# Varying an antibody Fv against an enamine/imine deaminase

An arginine on a loop near the N terminus is the landmark of this site on the target, an enamine/imine deaminase from Rhodobacterales. Flanked by glutamates, it meets both chains of the starting antibody Fv.

Target sequence: MKKIETREAALPLGHYSQAIVSGDLVFVSGVLPIEPGAELDSSRSFKEQAECVLRNAAAILKEAGANLSNVVKATVYVTNIENWKDFDQAYAAAFGEHKPARAVAPVPNLHHGFDVEMELIASVSGN

Starting Fv: VH: QVQLVETGGGLVQPGGSLRLSCEASEINFSDYEMTWVRQAPGKGLEWVSLIYKSGKTFLSDSLKGRFTVSRDNSKNTMNLEMNSLRAGDTAVYYCARLLNRQRGDKGVWGQGTTVTVSS VL: AIQLTQSPSSLSASVGDRVTITCQATHDVYYYLNWYQQKPGKAPKLLIYDASNLATGVPSRFSGSGFGTTFTFTISSLQPEDIATYFCHQDRTTSWIFGPGTKVEIK

Modelled complex:
Amino acid sequence: MKKIETREAALPLGHYSQAIVSGDLVFVSGVLPIEPGAELDSSRSFKEQAECVLRNAAAILKEAGANLSNVVKATVYVTNIENWKDFDQAYAAAFGEHKPARAVAPVPNLHHGFDVEMELIASVSGN
Amino acid sequence: QVQLVETGGGLVQPGGSLRLSCEASEINFSDYEMTWVRQAPGKGLEWVSLIYKSGKTFLSDSLKGRFTVSRDNSKNTMNLEMNSLRAGDTAVYYCARLLNRQRGDKGVWGQGTTVTVSS
Amino acid sequence: AIQLTQSPSSLSASVGDRVTITCQATHDVYYYLNWYQQKPGKAPKLLIYDASNLATGVPSRFSGSGFGTTFTFTISSLQPEDIATYFCHQDRTTSWIFGPGTKVEIK
Repeated sequence: MKKIETREAALPLGHYSQAIVSGDLVFVSGVLPIEPGAELDSSRSFKEQAECVLRNAAAILKEAGANLSNVVKATVYVTNIENWKDFDQAYAAAFGEHKPARAVAPVPNLHHGFDVEMELIASVSGN
Repeated sequence: QVQLVETGGGLVQPGGSLRLSCEASEINFSDYEMTWVRQAPGKGLEWVSLIYKSGKTFLSDSLKGRFTVSRDNSKNTMNLEMNSLRAGDTAVYYCARLLNRQRGDKGVWGQGTTVTVSS
Repeated sequence: AIQLTQSPSSLSASVGDRVTITCQATHDVYYYLNWYQQKPGKAPKLLIYDASNLATGVPSRFSGSGFGTTFTFTISSLQPEDIATYFCHQDRTTSWIFGPGTKVEIK
């Protein structure tokens, strides 16, 4: 079992790892729109937050020897389902032709007042 | 064992320039984030710059515009270009490797190189 | 930007004494607070990382604790070789900050 740490993504702000590699699977912790190495800022637009989440996720996957094309499952939490279209646009731009299994669920709140969070499972067995 | 060696220090007049170099003895320098930290005589430690393994750089706000950090992974080196030097830049300059527990990092530091800015 | 303070700025203690140093941050650094030892003329040496983890090869008399903005560093039984300046250091943000240092001397 390998624990993933990279400063090119937001560092954990609690008792968790950015990701765990177990066998061929990479389990990515819920990614919030935190700019790596910066103070928290939940005031950015939803689009900016979604793009930040995707960049953090890509950086974590890269450290694990993977990339977004290895993602098999994405679970996304939003505080306002009306943002679904903006999320889907950012998501599609990042994943390109690859279409992971996906769920997008509304939640009342996310930590630190953010509007979107995403967790991922990826597989490196095809690499 | 990783060893970091700084070179390029010396005596320089105000307004002058110097280039410091940090050479690592490990063959896989590209796996590490690196930093410059300085210490004026009798003073505490002051962060100067940070460079990620990707090449992304950060500098202390007071040094932006005067200092530039870079790396050459093929030569296992990190460099600090210092311009428009002032008396307040007189210090020992250390290079150091950033902590990464997942890679067994121990916070390795060089021995330092001395920069003296004096007319 | 995050600033760190240390207390006390200096201390003298006897061999075998328990020594405690505190570090305060102006902003939440979570557990990203490290402790360094520096002897005169030498480079800093990492003792404690992530608030409470002992670095490899560091004697068990050194310890750290804390989370958020208040951190404590302890030498359980001061030894003659522990004469040094001790710095706290935060690396949660890219703009790293060191504390001003605490000079430890033997009476």

All structures and binding changes here are computational predictions, not measurements. Binder residues are labelled heavy or light, and numbering runs sequentially along each chain. Each mutant is made from, and compared with, the best design so far, called the incumbent.

## Mutant 1

The mutation is heavy Ser54 to His, in CDR-H2, where the serine hydrogen-bonds to target Glu8 through both backbone and side chain. Next to the incumbent, the mutant is predicted to bind worse. Histidine only grazes target Glu8 and Lys62, suggesting that the ring cannot reproduce the small serine's bonding geometry.

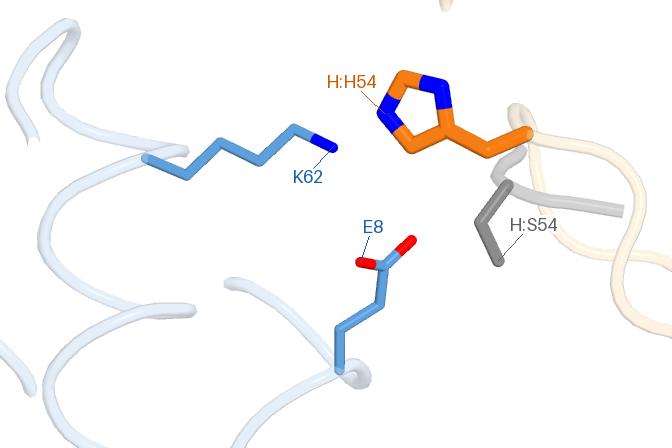
Heavy Ser54 to His, with the old side chain gray, the new one orange, and target Glu8 and Lys62 blue. Only one of the repeated predictions is pictured each time, with dashes for its possible hydrogen bonds; only those that persist from model to model count as bonds in the text.

## Mutant 2

Heavy Tyr52 to Leu, in CDR-H2, accompanies light Arg92 to Asn, in CDR-L3. The tyrosine rests against target Arg7 and Glu8, and the arginine forms a salt bridge with target Glu39. For this pair, predicted binding is lower. Leucine keeps both neighbours, whereas asparagine finds no stable partner, so the lost bridge is the likelier cause.

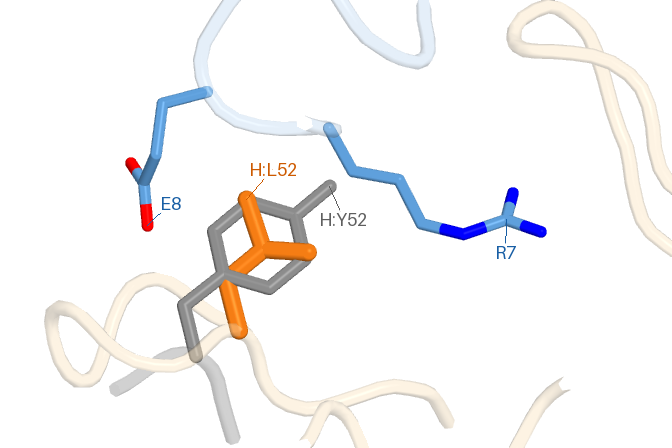
Heavy Tyr52 to Leu, beside target Arg7 and Glu8.

## Mutant 3

Heavy Ser54 to Met and light Arg92 to Met replace the polar partners of target Glu8 and Glu39. The mutant is expected to associate less readily than the incumbent. Heavy Met54 leans on target Lys62, and light Met92 brushes target Leu11, Leu13 and Gly37. Such loose packing probably cannot repay the lost polar bonds.

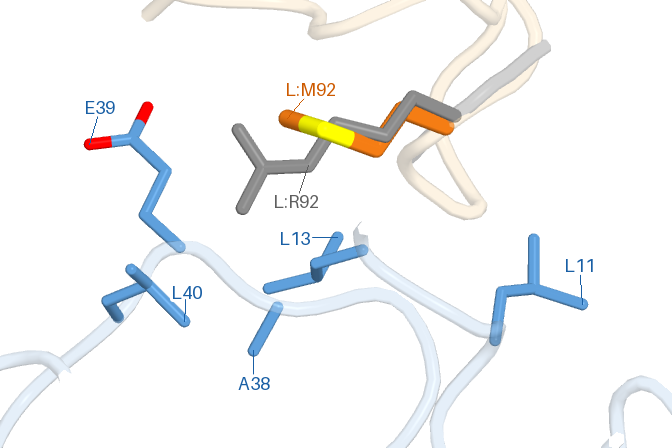
Light Arg92 to Met, among target Leu11, Leu13 and Glu39.

## Mutant 4

Heavy Ser54 to Ile again alters the partner of target Glu8, while light Tyr30 to Phe alters a CDR-L1 ring lying against target Leu13. The mutant is modelled to bind worse than the incumbent. Phenylalanine keeps that contact and adds target His112, but isoleucine forfeits the serine's hydrogen bonds, the more plausible liability.

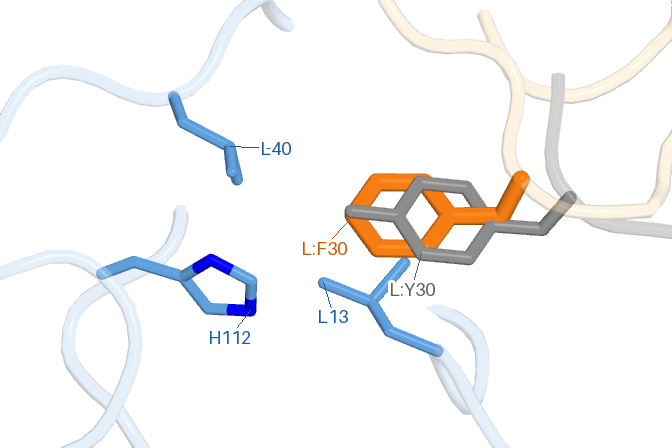
Light Tyr30 to Phe, with target Leu13, Leu40 and His112.

## Mutant 5

This mutant combines heavy Ser54 to Arg, heavy Asn100 to Ala and light Tyr31 to Trp. The serine bonds to target Glu8, the CDR-H3 asparagine skims target Glu5, and the CDR-L1 tyrosine hydrogen-bonds to the backbone of target Gly14. Computed binding is lower, so the starting design remains the incumbent.

Arginine bridges to target Glu8 and Glu63 but approaches the like charge of target Lys62. Tryptophan covers target Pro12 through Gly14 without the hydrogen bond, and alanine has no lasting contact. Repulsion and lost hydrogen bonds may outweigh the gains.

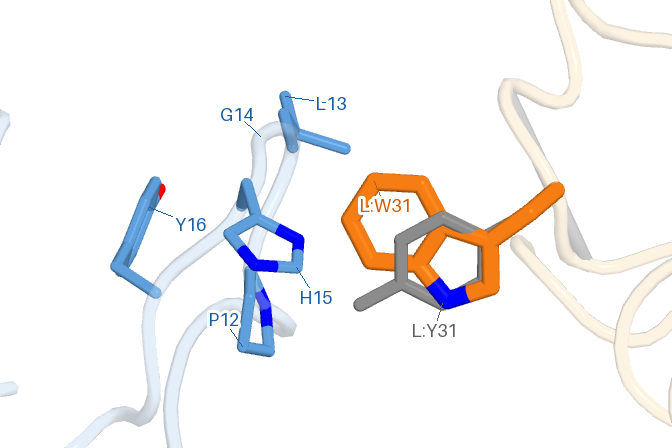
Light Tyr31 to Trp, along target Pro12 through Tyr16.

## Mutant 6

Heavy Gln102 to Thr changes a CDR-H3 residue touching target Lys3 and Glu5. In CDR-L3, light Thr93 to Ile changes a neighbour of target Gly37, and light Thr94 to Tyr changes that glycine's backbone hydrogen-bond partner. The mutant is predicted to associate more readily and becomes the incumbent.

Heavy Thr102 adds contact with target Ile4. Light Tyr94 keeps the backbone bond and also presses against the glycine, while light Ile93 makes only glancing contact. Nearby, heavy Leu99 and light Trp96 engage target Arg7. Closer packing probably helps, though no single mutation can be credited.

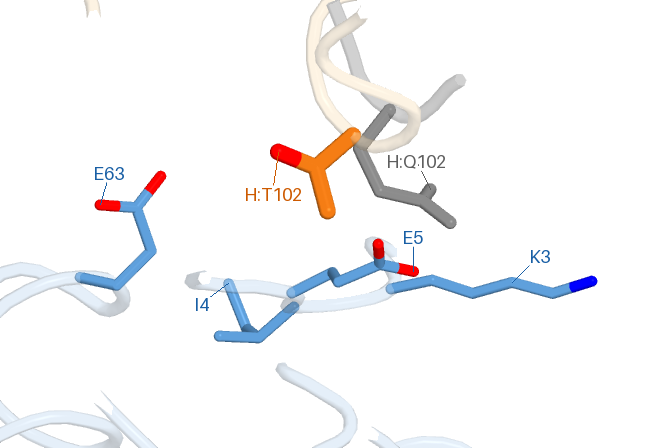
Heavy Gln102 to Thr, with target Lys3, Ile4, Glu5 and Glu63.

## Mutant 7

Light Arg92 to Asn now appears alone. The arginine lies against target Leu13 and pairs with target Glu39. Next to the incumbent, this mutant is predicted to bind far worse. Asparagine touches target Leu11 instead, the Fv shifts, and light Tyr94 loses its hold on target Gly37. The long, charged side chain appears to anchor CDR-L3.

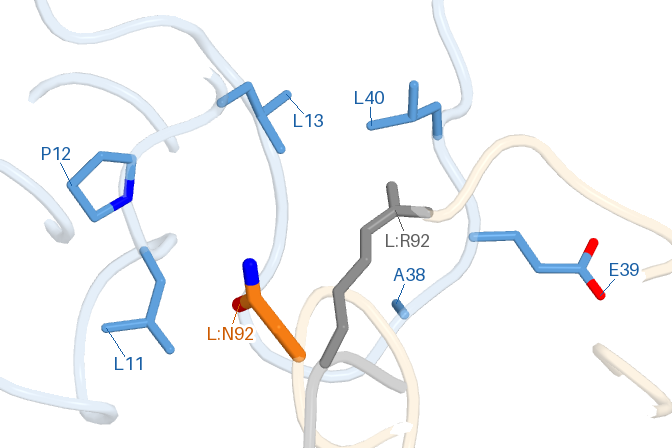
Light Arg92 to Asn, near target Leu11, Leu13 and Glu39.

## Mutant 8

The mutations are heavy Tyr52 to Val, light Tyr30 to Phe and light Tyr32 to Arg. The first ring contacts target Arg7 and Glu8, the second target Leu13, and the third target Leu11 and Pro12. For this trio, predicted binding is lower.

Valine no longer reaches target Arg7. Arginine keeps a hydrogen bond to the backbone of target Pro12 but stops packing against it. These losses may outweigh phenylalanine's added contacts with target Leu40 and His112.

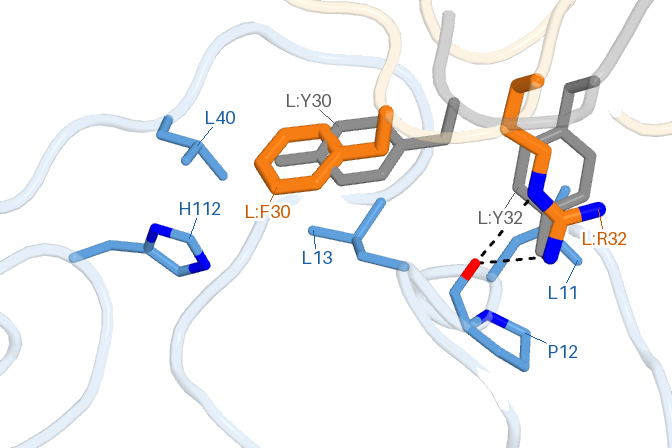
Light Tyr32 to Arg and Tyr30 to Phe, with target Leu11, Pro12, Leu13, Leu40 and His112.

## Mutant 9

Heavy Tyr52 to Leu appears alone, replacing a residue that covers target Arg7 and Glu8 and hydrogen-bonds to the arginine's backbone. The mutant is expected to associate far more readily and becomes the incumbent.

Leucine retains both packing partners. Heavy Glu33 gains a salt bridge to target Arg7, and the backbone of heavy Lys53 bonds to target Glu8. The smaller side chain seemingly lets its neighbours close in. In hindsight, light Asn92 probably masks this benefit in mutant 2, although the backgrounds differ.

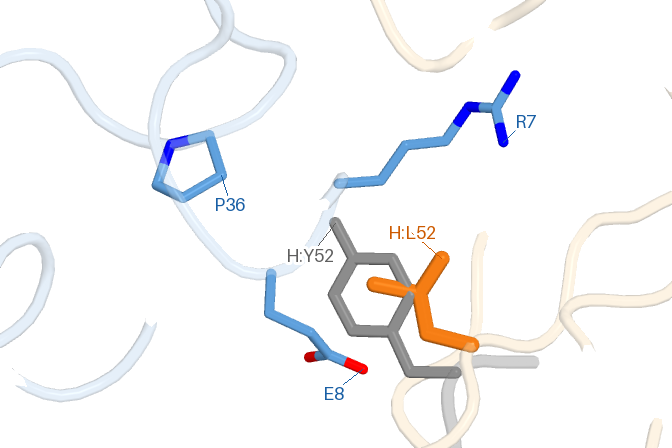
Heavy Tyr52 to Leu, with target Arg7, Glu8 and Pro36.

## Mutant 10

Heavy Arg101 to Tyr changes a CDR-H3 residue salt-bridged to target Glu5. Light Tyr94 to Lys changes a ring now nestled among target Arg7, Leu11, Pro36 and Gly37. Compared with the incumbent, the mutant is modelled to bind worse. The new tyrosine merely grazes the glutamate, and lysine keeps only the backbone bond to the glycine. Either loss could be responsible.

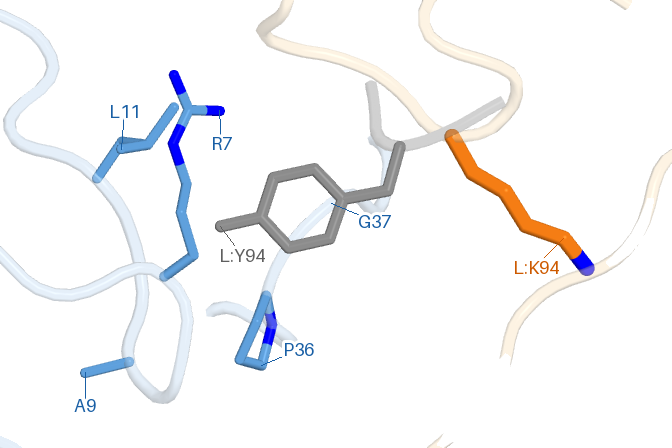
Light Tyr94 to Lys, among target Arg7, Leu11, Pro36 and Gly37.

## Mutant 11

Heavy Lys56 to Arg affects a CDR-H2 residue with no persistent target contact. For this mutation, predicted binding is about steady, and the incumbent stays. Arginine just brushes target Pro36, consistent with a conservative exchange at the rim of the interface.

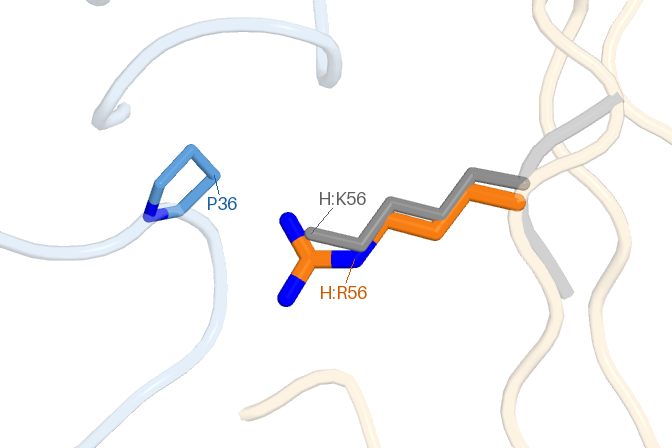
Heavy Lys56 to Arg, near target Pro36.

## Mutant 12

Heavy Leu52 to Val shortens the side chain against target Arg7 and Glu8, and light Tyr30 to Leu replaces the ring on target Leu13. The mutant is predicted to associate far less readily than the incumbent.

Light Leu30 keeps its partner, but valine again misses target Arg7, and light Arg92 loses its salt bridge. Valine is probably too short, although neither mutant containing it isolates the effect.

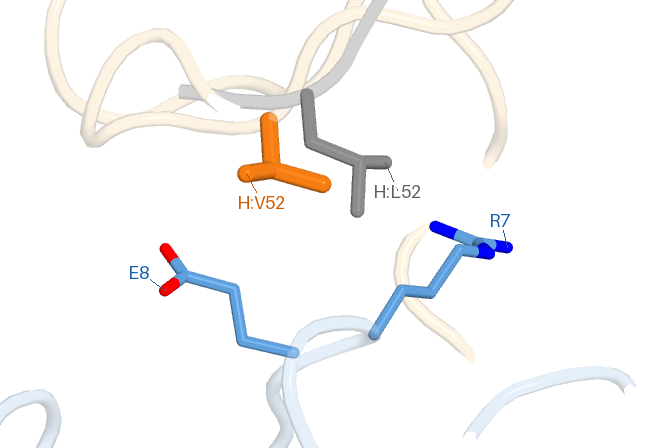
Heavy Leu52 to Val, beside target Arg7 and Glu8.

## Mutant 13

Heavy Glu33 to Asp, in CDR-H1, joins heavy Leu99 to Arg, in CDR-H3. The glutamate packs against and forms a salt bridge with target Arg7, which the leucine only skims. This mutant is predicted to bind better than the incumbent and replaces it.

Aspartate keeps the bridge, despite lying near the like charge of target Glu8, and heavy Arg99 remains marginal. Heavy Thr102 gains contacts with target Lys2, Ile4 and the Glu5 backbone, while light Asp91 loses its bridge to target Arg7. CDR-H3 may settle better, but the mutated residues' own contacts do not explain the gain.

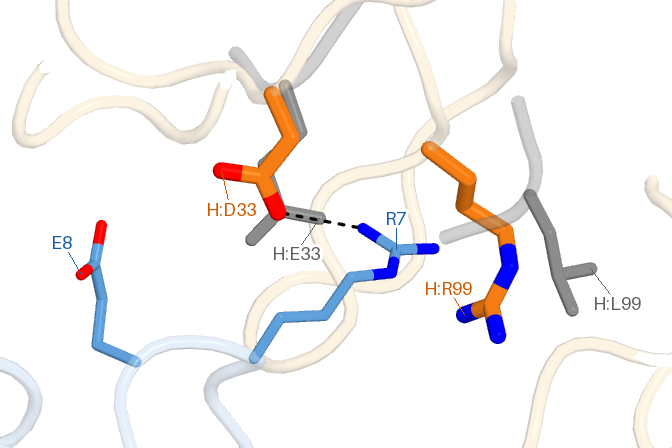
Heavy Glu33 to Asp and Leu99 to Arg, with target Arg7 and Glu8.

## Mutant 14

Heavy Thr102 to Ser removes a methyl group. The threonine packs against target Lys2, Ile4 and Glu63, and hydrogen-bonds to target Glu63 and the Glu5 backbone. Computed binding is roughly unchanged, and threonine is retained. Serine loses the packing but preserves both hydrogen bonds, suggesting that these matter more.

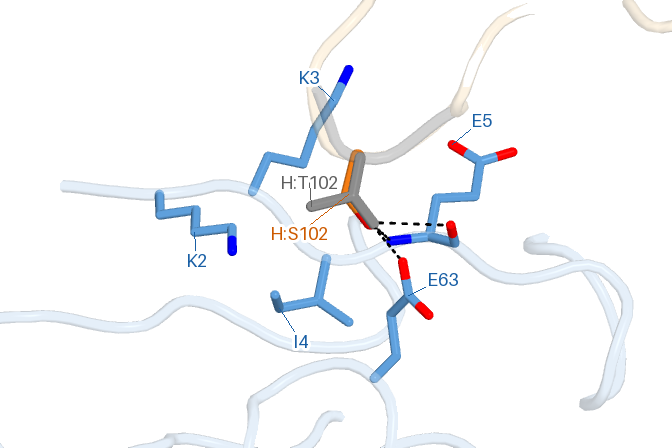
Heavy Thr102 to Ser, with target Lys2 through Glu5 and Glu63.

## Mutant 15

Light Arg92 to Val and light Ile93 to Arg move a positive charge one position along CDR-L3. The original arginine contacts target Leu13 and Glu39, and the isoleucine target Ala38 and Glu39. The mutant is expected to associate far less readily than the incumbent.

Light Arg93 takes over the salt bridge, but valine scarcely meets the target, and light Tyr94 and Trp96 lose their packing against target Arg7. The charge pair alone is apparently no substitute for an arginine at light position 92.

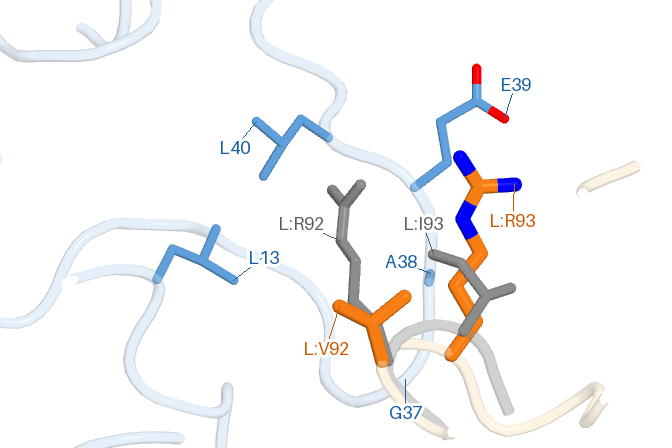
Light Ile93 to Arg and Arg92 to Val, with target Leu13 and Gly37 through Leu40.

## What the target asks of a binder

The best design overall is mutant 13, which has a confidently modelled interface and is predicted to bind far better than the start. It carries heavy Glu33 to Asp, Tyr52 to Leu, Leu99 to Arg and Gln102 to Thr, with light Thr93 to Ile and Thr94 to Tyr.

Final Fv: VH: QVQLVETGGGLVQPGGSLRLSCEASEINFSDYDMTWVRQAPGKGLEWVSLILKSGKTFLSDSLKGRFTVSRDNSKNTMNLEMNSLRAGDTAVYYCARLRNRTRGDKGVWGQGTTVTVSS VL: AIQLTQSPSSLSASVGDRVTITCQATHDVYYYLNWYQQKPGKAPKLLIYDASNLATGVPSRFSGSGFGTTFTFTISSLQPEDIATYFCHQDRIYSWIFGPGTKVEIK

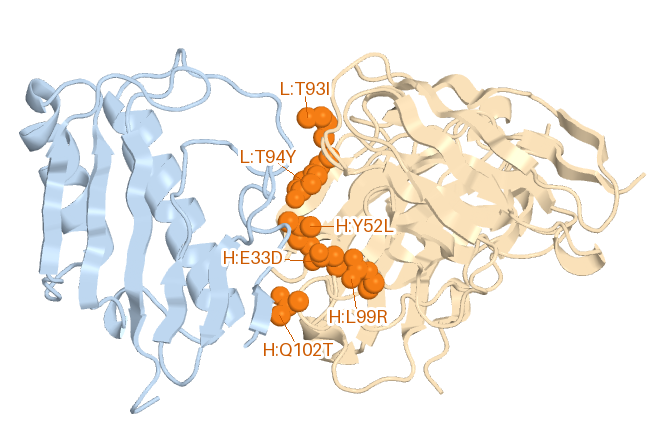
The final complex, with the target pale blue, the binder pale orange and the side chains that differ from the start as orange spheres.

The predictions favor surrounding target Arg7 with an acid at heavy 33, leucines at heavy 52 and 98, and aromatic rings at light 94 and 96. Of these, heavy Leu52 has the clearest individual support.

For the target's glutamates, they favor heavy Ser54 at Glu8, light Arg92 at Glu39, heavy Arg101 at Glu5, and threonine or serine at heavy 102 beside Glu63. Light Tyr30 and Tyr32 cover the nonpolar stretch from target Leu11 to Leu13.

The changes to avoid are enlarging heavy Ser54, replacing light Arg92 or moving its charge, and, less certainly, shortening heavy Leu52 to valine or removing the rings at light 32 and 94.